Side-chain swaps in a minibinder against interferon regulatory factor 2-like

The target was an interferon regulatory factor 2-like protein from the bony vertebrates (Euteleostomi), possibly a single domain of it.

Target sequence: MHQGRLRLRPWLEEQIDSGRHPGVVWLDQKIIFKIPWKHAARHGWNIEKDATLFRNWAIHTGRYKPGADKPDPKTWKANFRCALNSLTDVHELQDKSIKKGHNAFRVYTLLPHSKTVKRHKGICT

Starting minibinder, 66 residues: NPMSPATRARVMRKAREMRALLREGKAKHLERVRELFEQITAEQPNMFVEYLDDLMMDYATAIAAQ

Folding the sequences together gives this model.
């Protein structure tokens, strides 16, 4: 029954392909993707719409058990961001990300596994 | 470049008001809290914006349960 738990990159590719998370989409199929980063202060923010990817990562990693744990979307988001920033084969495209305004989002590119960049900024923001 | 003392004082006063309203956790404050968020974060670094939004996520979660 249990397969080995997917690591972040393959898990994330599956989540993007699923279409299950509003606004989480490929911009260039299997290479560049977008993750909405809408701030809770903006009109229309909804935990069931805008925090689903972060929540599902928390569930997948065992950090959040629906019904047993109190929802904590700020921790879900922070942990996901830190995990993503730790990957050497996924990089944020800073010049394509819009981090302020009504519909903030972040854009990332996947690198080929054989061309993994070892250098990190080390910043989880 | 650091903010002027007057601007910093104004931002800190608004941030204190925002935090106080968030702690009350009442849905009636949502519009005022949104206004304060906009006024504070317009020219602040992304790290500060994300910090204030963390507080907003707790607030939004709490009022949705009401």
């Amino acid at each position: 029954m249990h397969q080995g738990r997917l690591r972040l990159r393959p898990w994330l590719e599956e989540q993007i392909d699923s279409g299950r998370h509003p606004g989480v989409v490929w911009l260039d199929q299997k290479i560049i993707f977008k993750i909405p980063w809408k701030h809770a202060a903006r009109h229309g923010w909804n935990i069931e719409k805008d925090a689903t990817l972060f929540r599902n990562w928390a569930i997948h990693t065992g950090r959040y058990k629906p019904g047993a744990d109190k929802p904590d979307p700020k921790t879900w988001k922070a942990n996901f961001r830190c995990a993503l920033n730790s990957l050497t084969d996924v990089h944020e495209l800073q010049d394509k990300s819009i981090k302020k305004g009504h519909n903030a989002f972040r854009v990332y590119t996947l690198l080929p596994h054989s061309k993994t960049v070892k250098r990190h900024k080390g910043i989880c923001t | 470049n650091p903010m002027s003392p007057a601007t910093r004082a104004r931002v800190m006063r608004k941030a204190r008001e925002m935090r106080a309203l968030l702690r009350e956790g009442k849905a009636k404050h949502l519009e005022r809290v949104r206004e304060l968020f906009e006024q504070i974060t317009a020219e602040q670094p992304n790290m500060f914006v994300e910090y204030l939004d963390d507080l907003m996520m707790d607030y939004a979660t709490a009022i949705a349960a009401q």

The site on the target included a loop around H39, A40, A41 and R42, a helix bearing K74 and K77, and another loop containing K99 and K100. The binder faced this positively charged surface with its second and third helices. Nothing was measured in the lab: every structure and outcome was a computational prediction.

Each variant was made from, and compared with, the best design up to that point, called the parent sequence. Swaps always refer to the binder, and target residues are identified as such.

1. Variant F37->R + D53->E was predicted to be a severely compromised binder. In the parent sequence, F37 on helix 2 lay against target H39 and A41, while D53 on helix 3 hydrogen-bonded to the backbone of target A40 and formed a salt bridge with target K77. The variant could not be placed reliably. Trading a ring for a positive charge, or lengthening a closely fitted acid, could have been responsible.

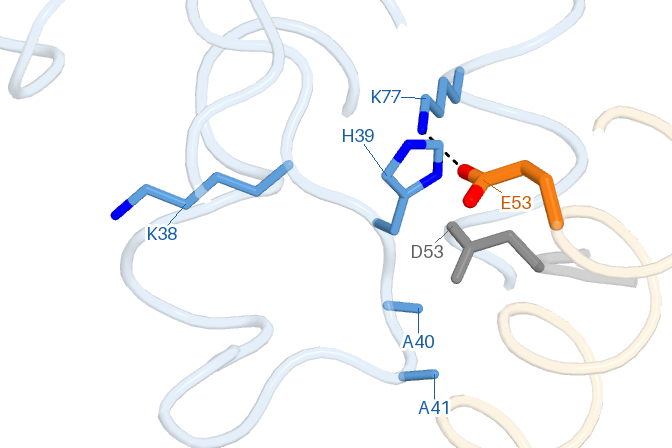
D53->E near target H39, A40 and K77, with the old side chain gray, the new one orange and target residues blue. Dashes in these pictures mark polar contacts in a single prediction; the text goes by what most predictions agree on, which may be fewer bonds.

2. In silico, the affinity of Q44->V + E50->L declined sharply relative to the parent sequence, and no dependable binding geometry emerged. Loop residue Q44 had reached target K100 through its backbone, whereas E50 on helix 3 had hydrogen-bonded to target H39 and paired with target K77. Leucine's side chain can do neither, a plausible cause, although the swaps were not separated.

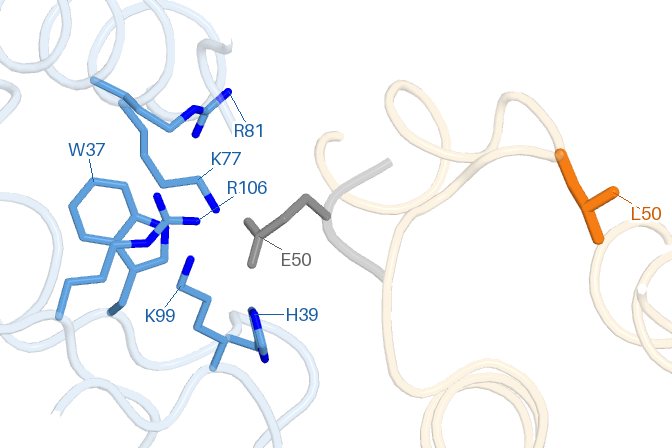
E50->L overlaid on the parent sequence's pose, near target W37, H39, K77 and R106.

3. Relative to the parent sequence, R34->Y + N46->S seemed to strongly disfavor complex formation in the model. R34 on helix 2 had hydrogen-bonded to target H43 and the backbone of target A41, and N46 on helix 3 had rested against target K99. With the variant's placement uncertain, neither swap could be singled out.

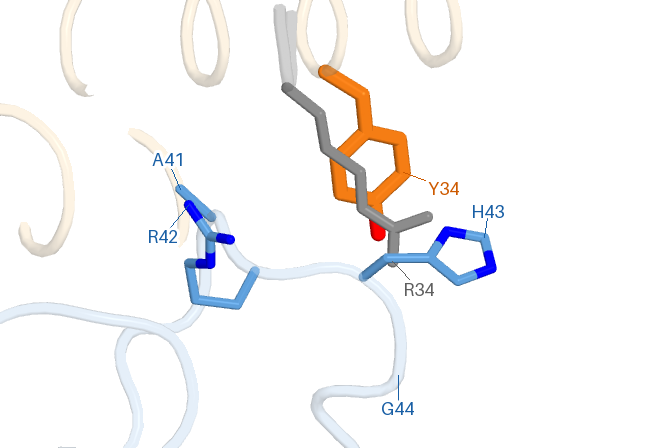
R34->Y beside target A41, R42 and H43.

4. The predicted verdict on R34->E + D58->N was much worse binding, again without a trustworthy pose. One swap reversed the charge beside target H43. The other neutralized a helix 3 acid that had paired with target K74 but also sat near the like charge of target D72. Either change, or their combination, may have been costly.

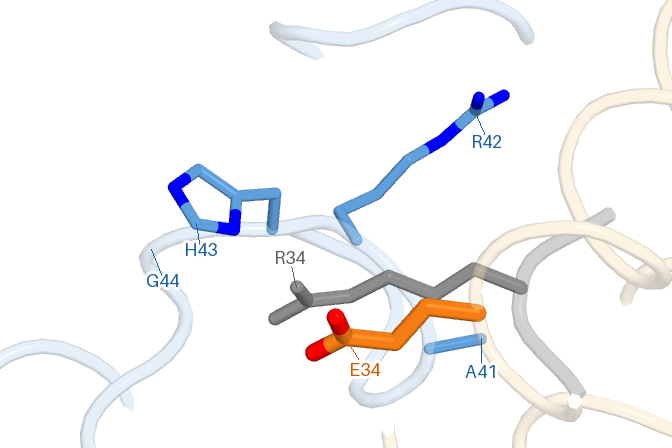
R34->E beside target A41, R42 and H43.

5. A60->L + T61->M likely made a far better binder than the parent sequence, according to the prediction. On helix 3, A60 had only grazed target W45, and T61 target P71 and P73. Now L60 lay against target A40 and W45, and M61 against target I47 and P73, suggesting that longer nonpolar side chains covered an underused hydrophobic patch. Elsewhere, T41 and P45 gained contacts while Q44 and N46 lost theirs. Both swaps were carried forward.

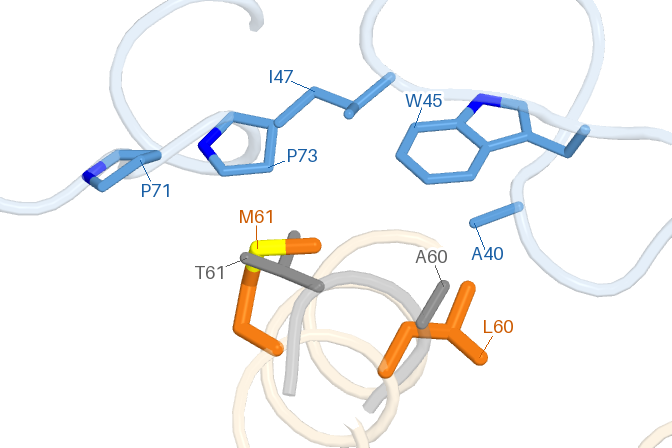
A60->L + T61->M with target A40, W45, I47 and P73.

6. The T41->D + M47->D variant, set against the new parent sequence, was a much stronger predicted binder. T41 on helix 2 had hydrogen-bonded to target R42. D41 turned this into a salt bridge and added hydrogen bonds with target K100 and G101, so an acid appeared well suited between these basic loops. Position 47 on helix 3 made no lasting contact before or after, though its added negative charge may have helped. Both swaps were kept.

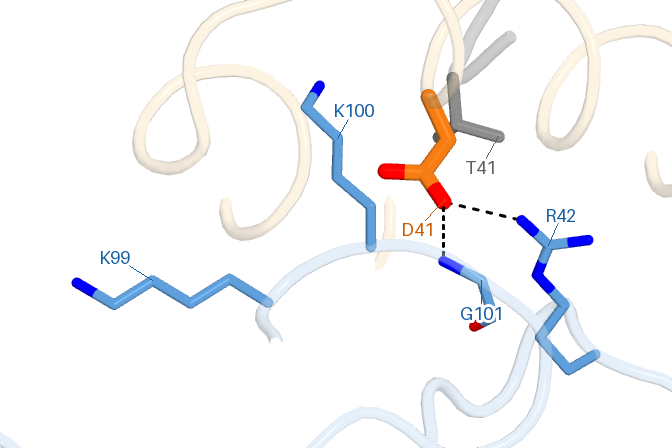
T41->D among target R42, K99, K100 and G101.

7. Variant E38->Y + D54->N behaved in the model much like the parent sequence, which was retained. On helix 2, Y38 kept the glutamate's contact with target R42 and also reached target A41, G101 and H102. On helix 3, N54 lost the salt bridge to target R81, and D41 and E50 each lost one too. Broader packing may have offset weaker charge pairing.

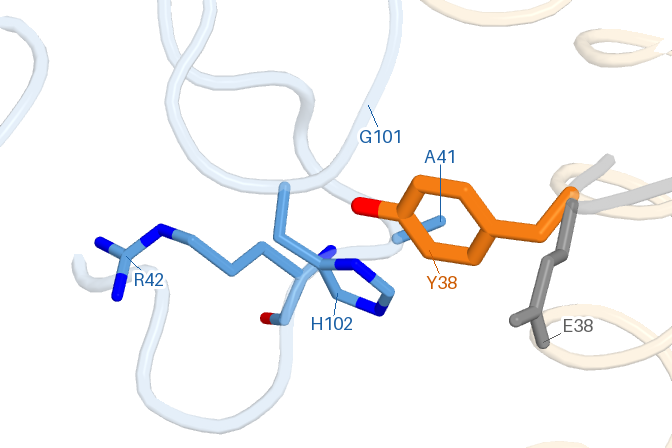
E38->Y with target A41, R42, G101 and H102.

8. The computed affinity of Q44->A + M56->V improved over the parent sequence. A44 preserved the backbone hydrogen bond to target K100, which needs no particular side chain, and V56 on helix 3 touched target A40 and A41 just as methionine had. These unchanged contacts did not explain the gain. Both swaps entered the parent sequence.

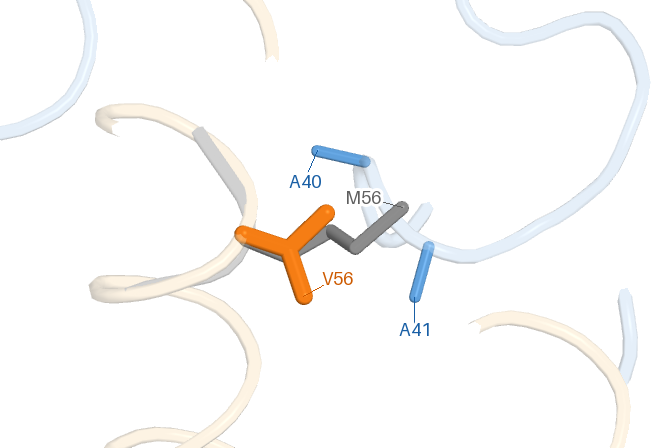
M56->V next to target A40 and A41.

9. Compared with the parent sequence, D41->L + M61->S was predicted to strongly disfavor complex formation. L41 kept its backbone hydrogen bond to target K100 but gave up the salt bridges to target R42 and K100 and the bond to target G101. The short, polar S61 no longer reached target I47 and P73. Charge pairing and hydrophobic cover vanished together, so their shares of the loss remained unknown.

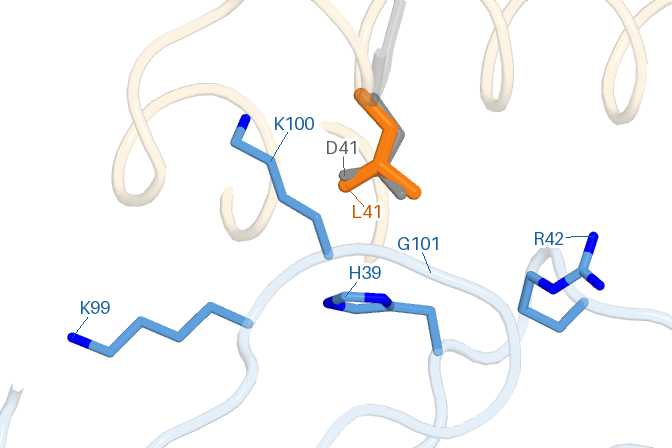
D41->L among target R42, K100 and G101.

10. For N1->P + D58->A, the computed verdict was steady binding, and the parent sequence stood. The N-terminal position had no persistent target contact in either form. A58 lost the salt bridge to target K74 but also removed a negative charge near target D72, so attraction and repulsion may have roughly cancelled.

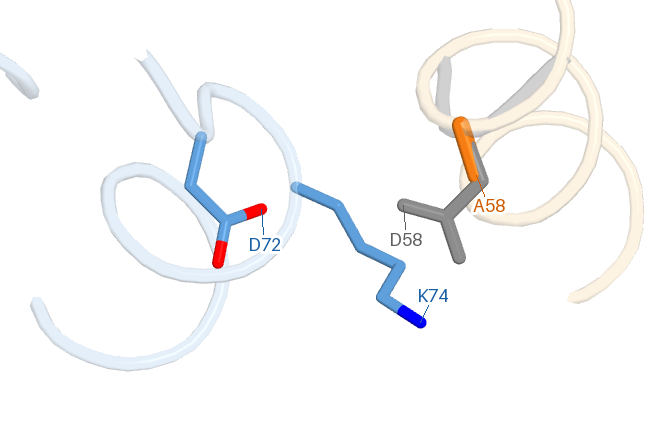
D58->A near target D72 and K74.

11. R34->Q + M61->L was predicted to be on par with the parent sequence and was not adopted. Q34 lost the hydrogen bond to target H43 and only brushed that loop. L61 let go of target I47 but stayed against target P73, perhaps preserving enough nonpolar contact.

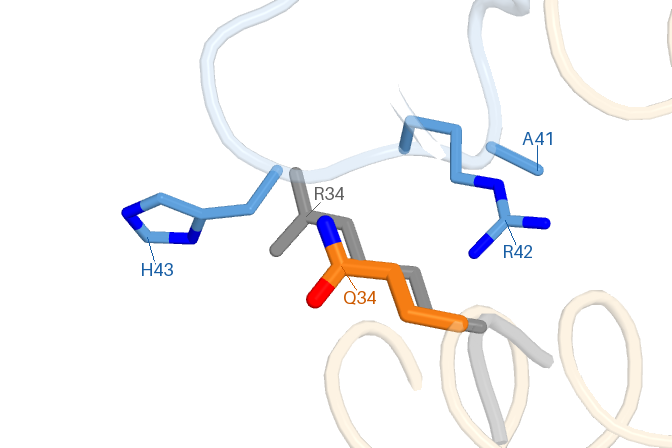
R34->Q beside target A41, R42 and H43.

12. Set against the parent sequence, V56->L + M61->Y was a far weaker binder in the model. L56 touched target A41 but no longer target A40, while Y61 added target P71 to methionine's partners. Elsewhere, R34 and N46 gained hydrogen bonds and E38 left target R42. The bulkier side chains may have shifted the binder's seating, but the contacts did not account for so large a drop.

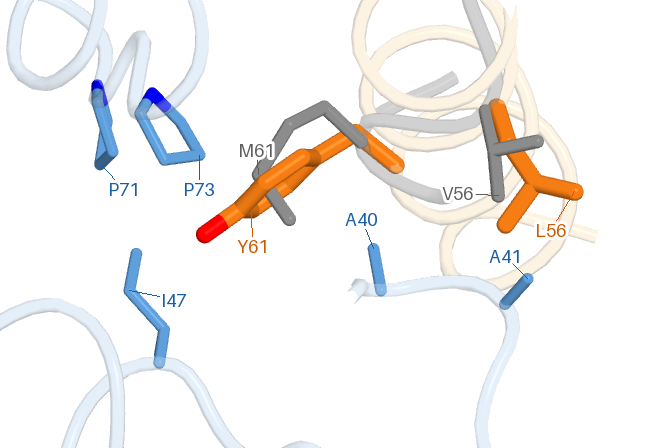
V56->L + M61->Y with target A40, A41, I47, P71 and P73.

13. Variant K14->L + A42->E behaved in silico as an equivalent of the parent sequence, which stayed in place. Neither position 14 on helix 1 nor position 42 on helix 2 consistently touched the target, before or after. Making the binder more negative away from the interface apparently offered little.

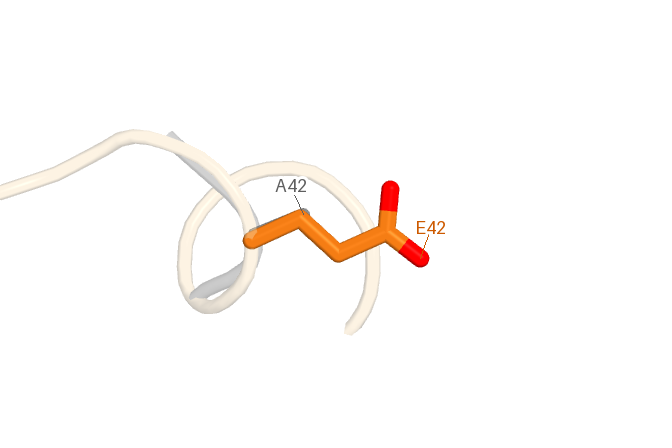
A42->E, with no target residue close enough to be drawn.

14. The modelled affinity of R34->F + L60->K was level with the parent sequence, and neither swap was kept. F34 traded the hydrogen bond to target H43 for packing along target A41, R42 and H43. K60 still lay against target A40 and W45 and added a hydrogen bond to the former's backbone, although M57 lost touch with target W45. Lysine's long hydrocarbon stem probably stood in for leucine.

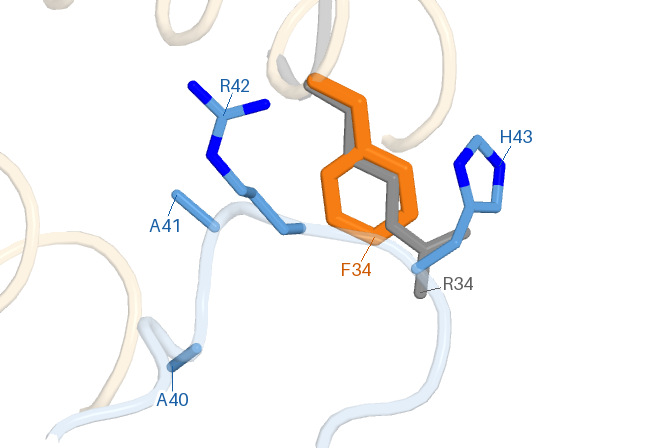
R34->F beside target A41, R42 and H43.

15. D41->E + M57->I seemed to leave predicted complex formation unaffected, so the parent sequence remained. E41 kept the salt bridge to target R42 but not that to target K100. On helix 3, I57 held target A40, P73 and K74 while losing target W45 and K77. A new salt bridge from E38 to target R42 may have helped balance these losses and those of hydrogen bonds from A44 and N46.

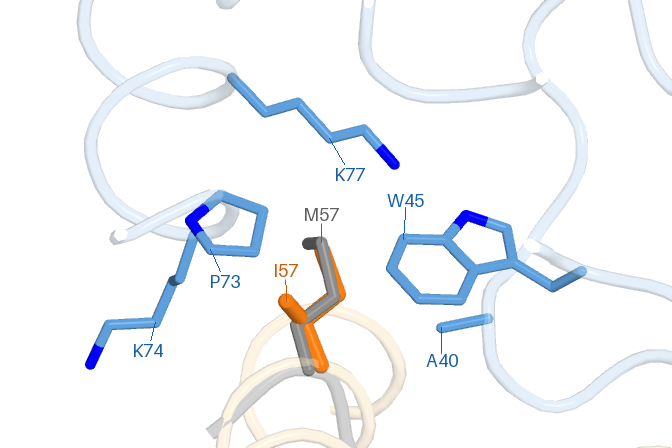
M57->I among target A40, W45, P73, K74 and K77.

16. The modelled verdict on D54->W + V56->L was worsened binding. W54 stayed against target K74 but could not form aspartate's salt bridge with target R81, and L56 left target A40 and scarcely reached target A41. D47 picked up target R81, yet E50 lost its pairing with target K77. Both variants containing L56 fared poorly, hinting at a bad fit, although neither isolated it.

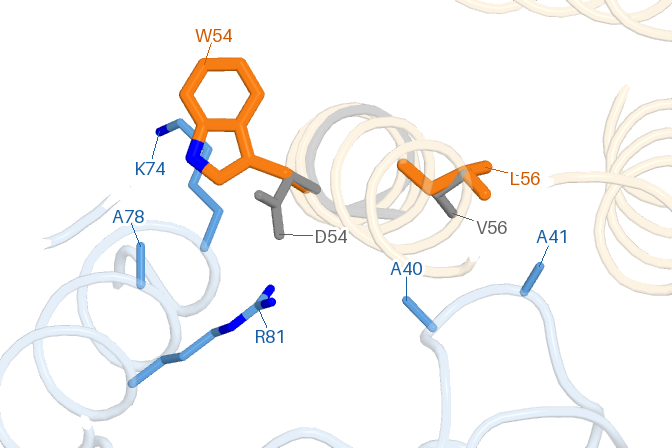
D54->W + V56->L with target A40, A41, K74 and R81.

17. R34->V + D53->Q was expected to be a far poorer binder than the parent sequence, and yielded no reliable pose. R34 had bonded to target H43, while D53 had tied the backbone of target A40 and A41 to target K77. Since other variants had tolerated replacing R34, suspicion fell on the longer, uncharged Q53, though valine could have contributed.

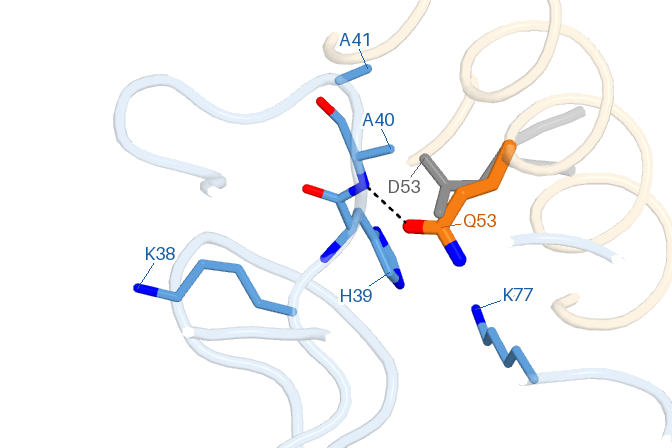
D53->Q near target H39, A40, A41 and K77.

The best design overall was variant 8, predicted to bind far better than the start. It carried T41->D + Q44->A + M47->D + M56->V + A60->L + T61->M.

Final sequence: NPMSPATRARVMRKAREMRALLREGKAKHLERVRELFEQIDAEAPNDFVEYLDDLVMDYLMAIAAQ

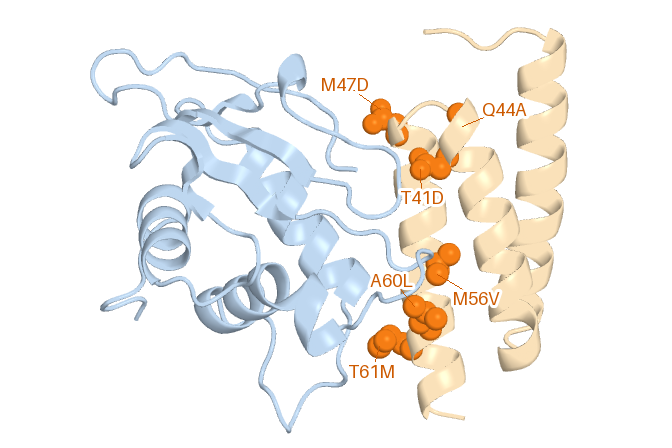
The final complex, with the target pale blue, the binder pale orange and side chains that differ from the start as orange spheres.

Against this target, the predictions favored acids placed directly opposite basic residues. Binder D41 paired with target R42 and K100, E50 with target K77 and R106, and D53 with target K77 while also gripping the adjacent loop's backbone. Glutamate was tolerated at position 41, whereas both variants replacing D53 fell sharply. The acids at positions 38, 54 and 58 appeared more negotiable.

The predictions also favored nonpolar contact beside those charges: binder F37 on target H39 and A41, compact V56 on target A40 and A41, and long side chains at positions 57, 60 and 61 over target W45, I47 and P73. Position 34 accepted glutamine or phenylalanine in the later parent sequence. The changes to avoid were leucine at 41, 50 or 56, arginine at 37, glutamate or glutamine at 53, tryptophan at 54, and serine or tyrosine at 61, with caution also due for tyrosine, glutamate or valine at 34. Because every variant carried two swaps, each of these preferences remained an inference.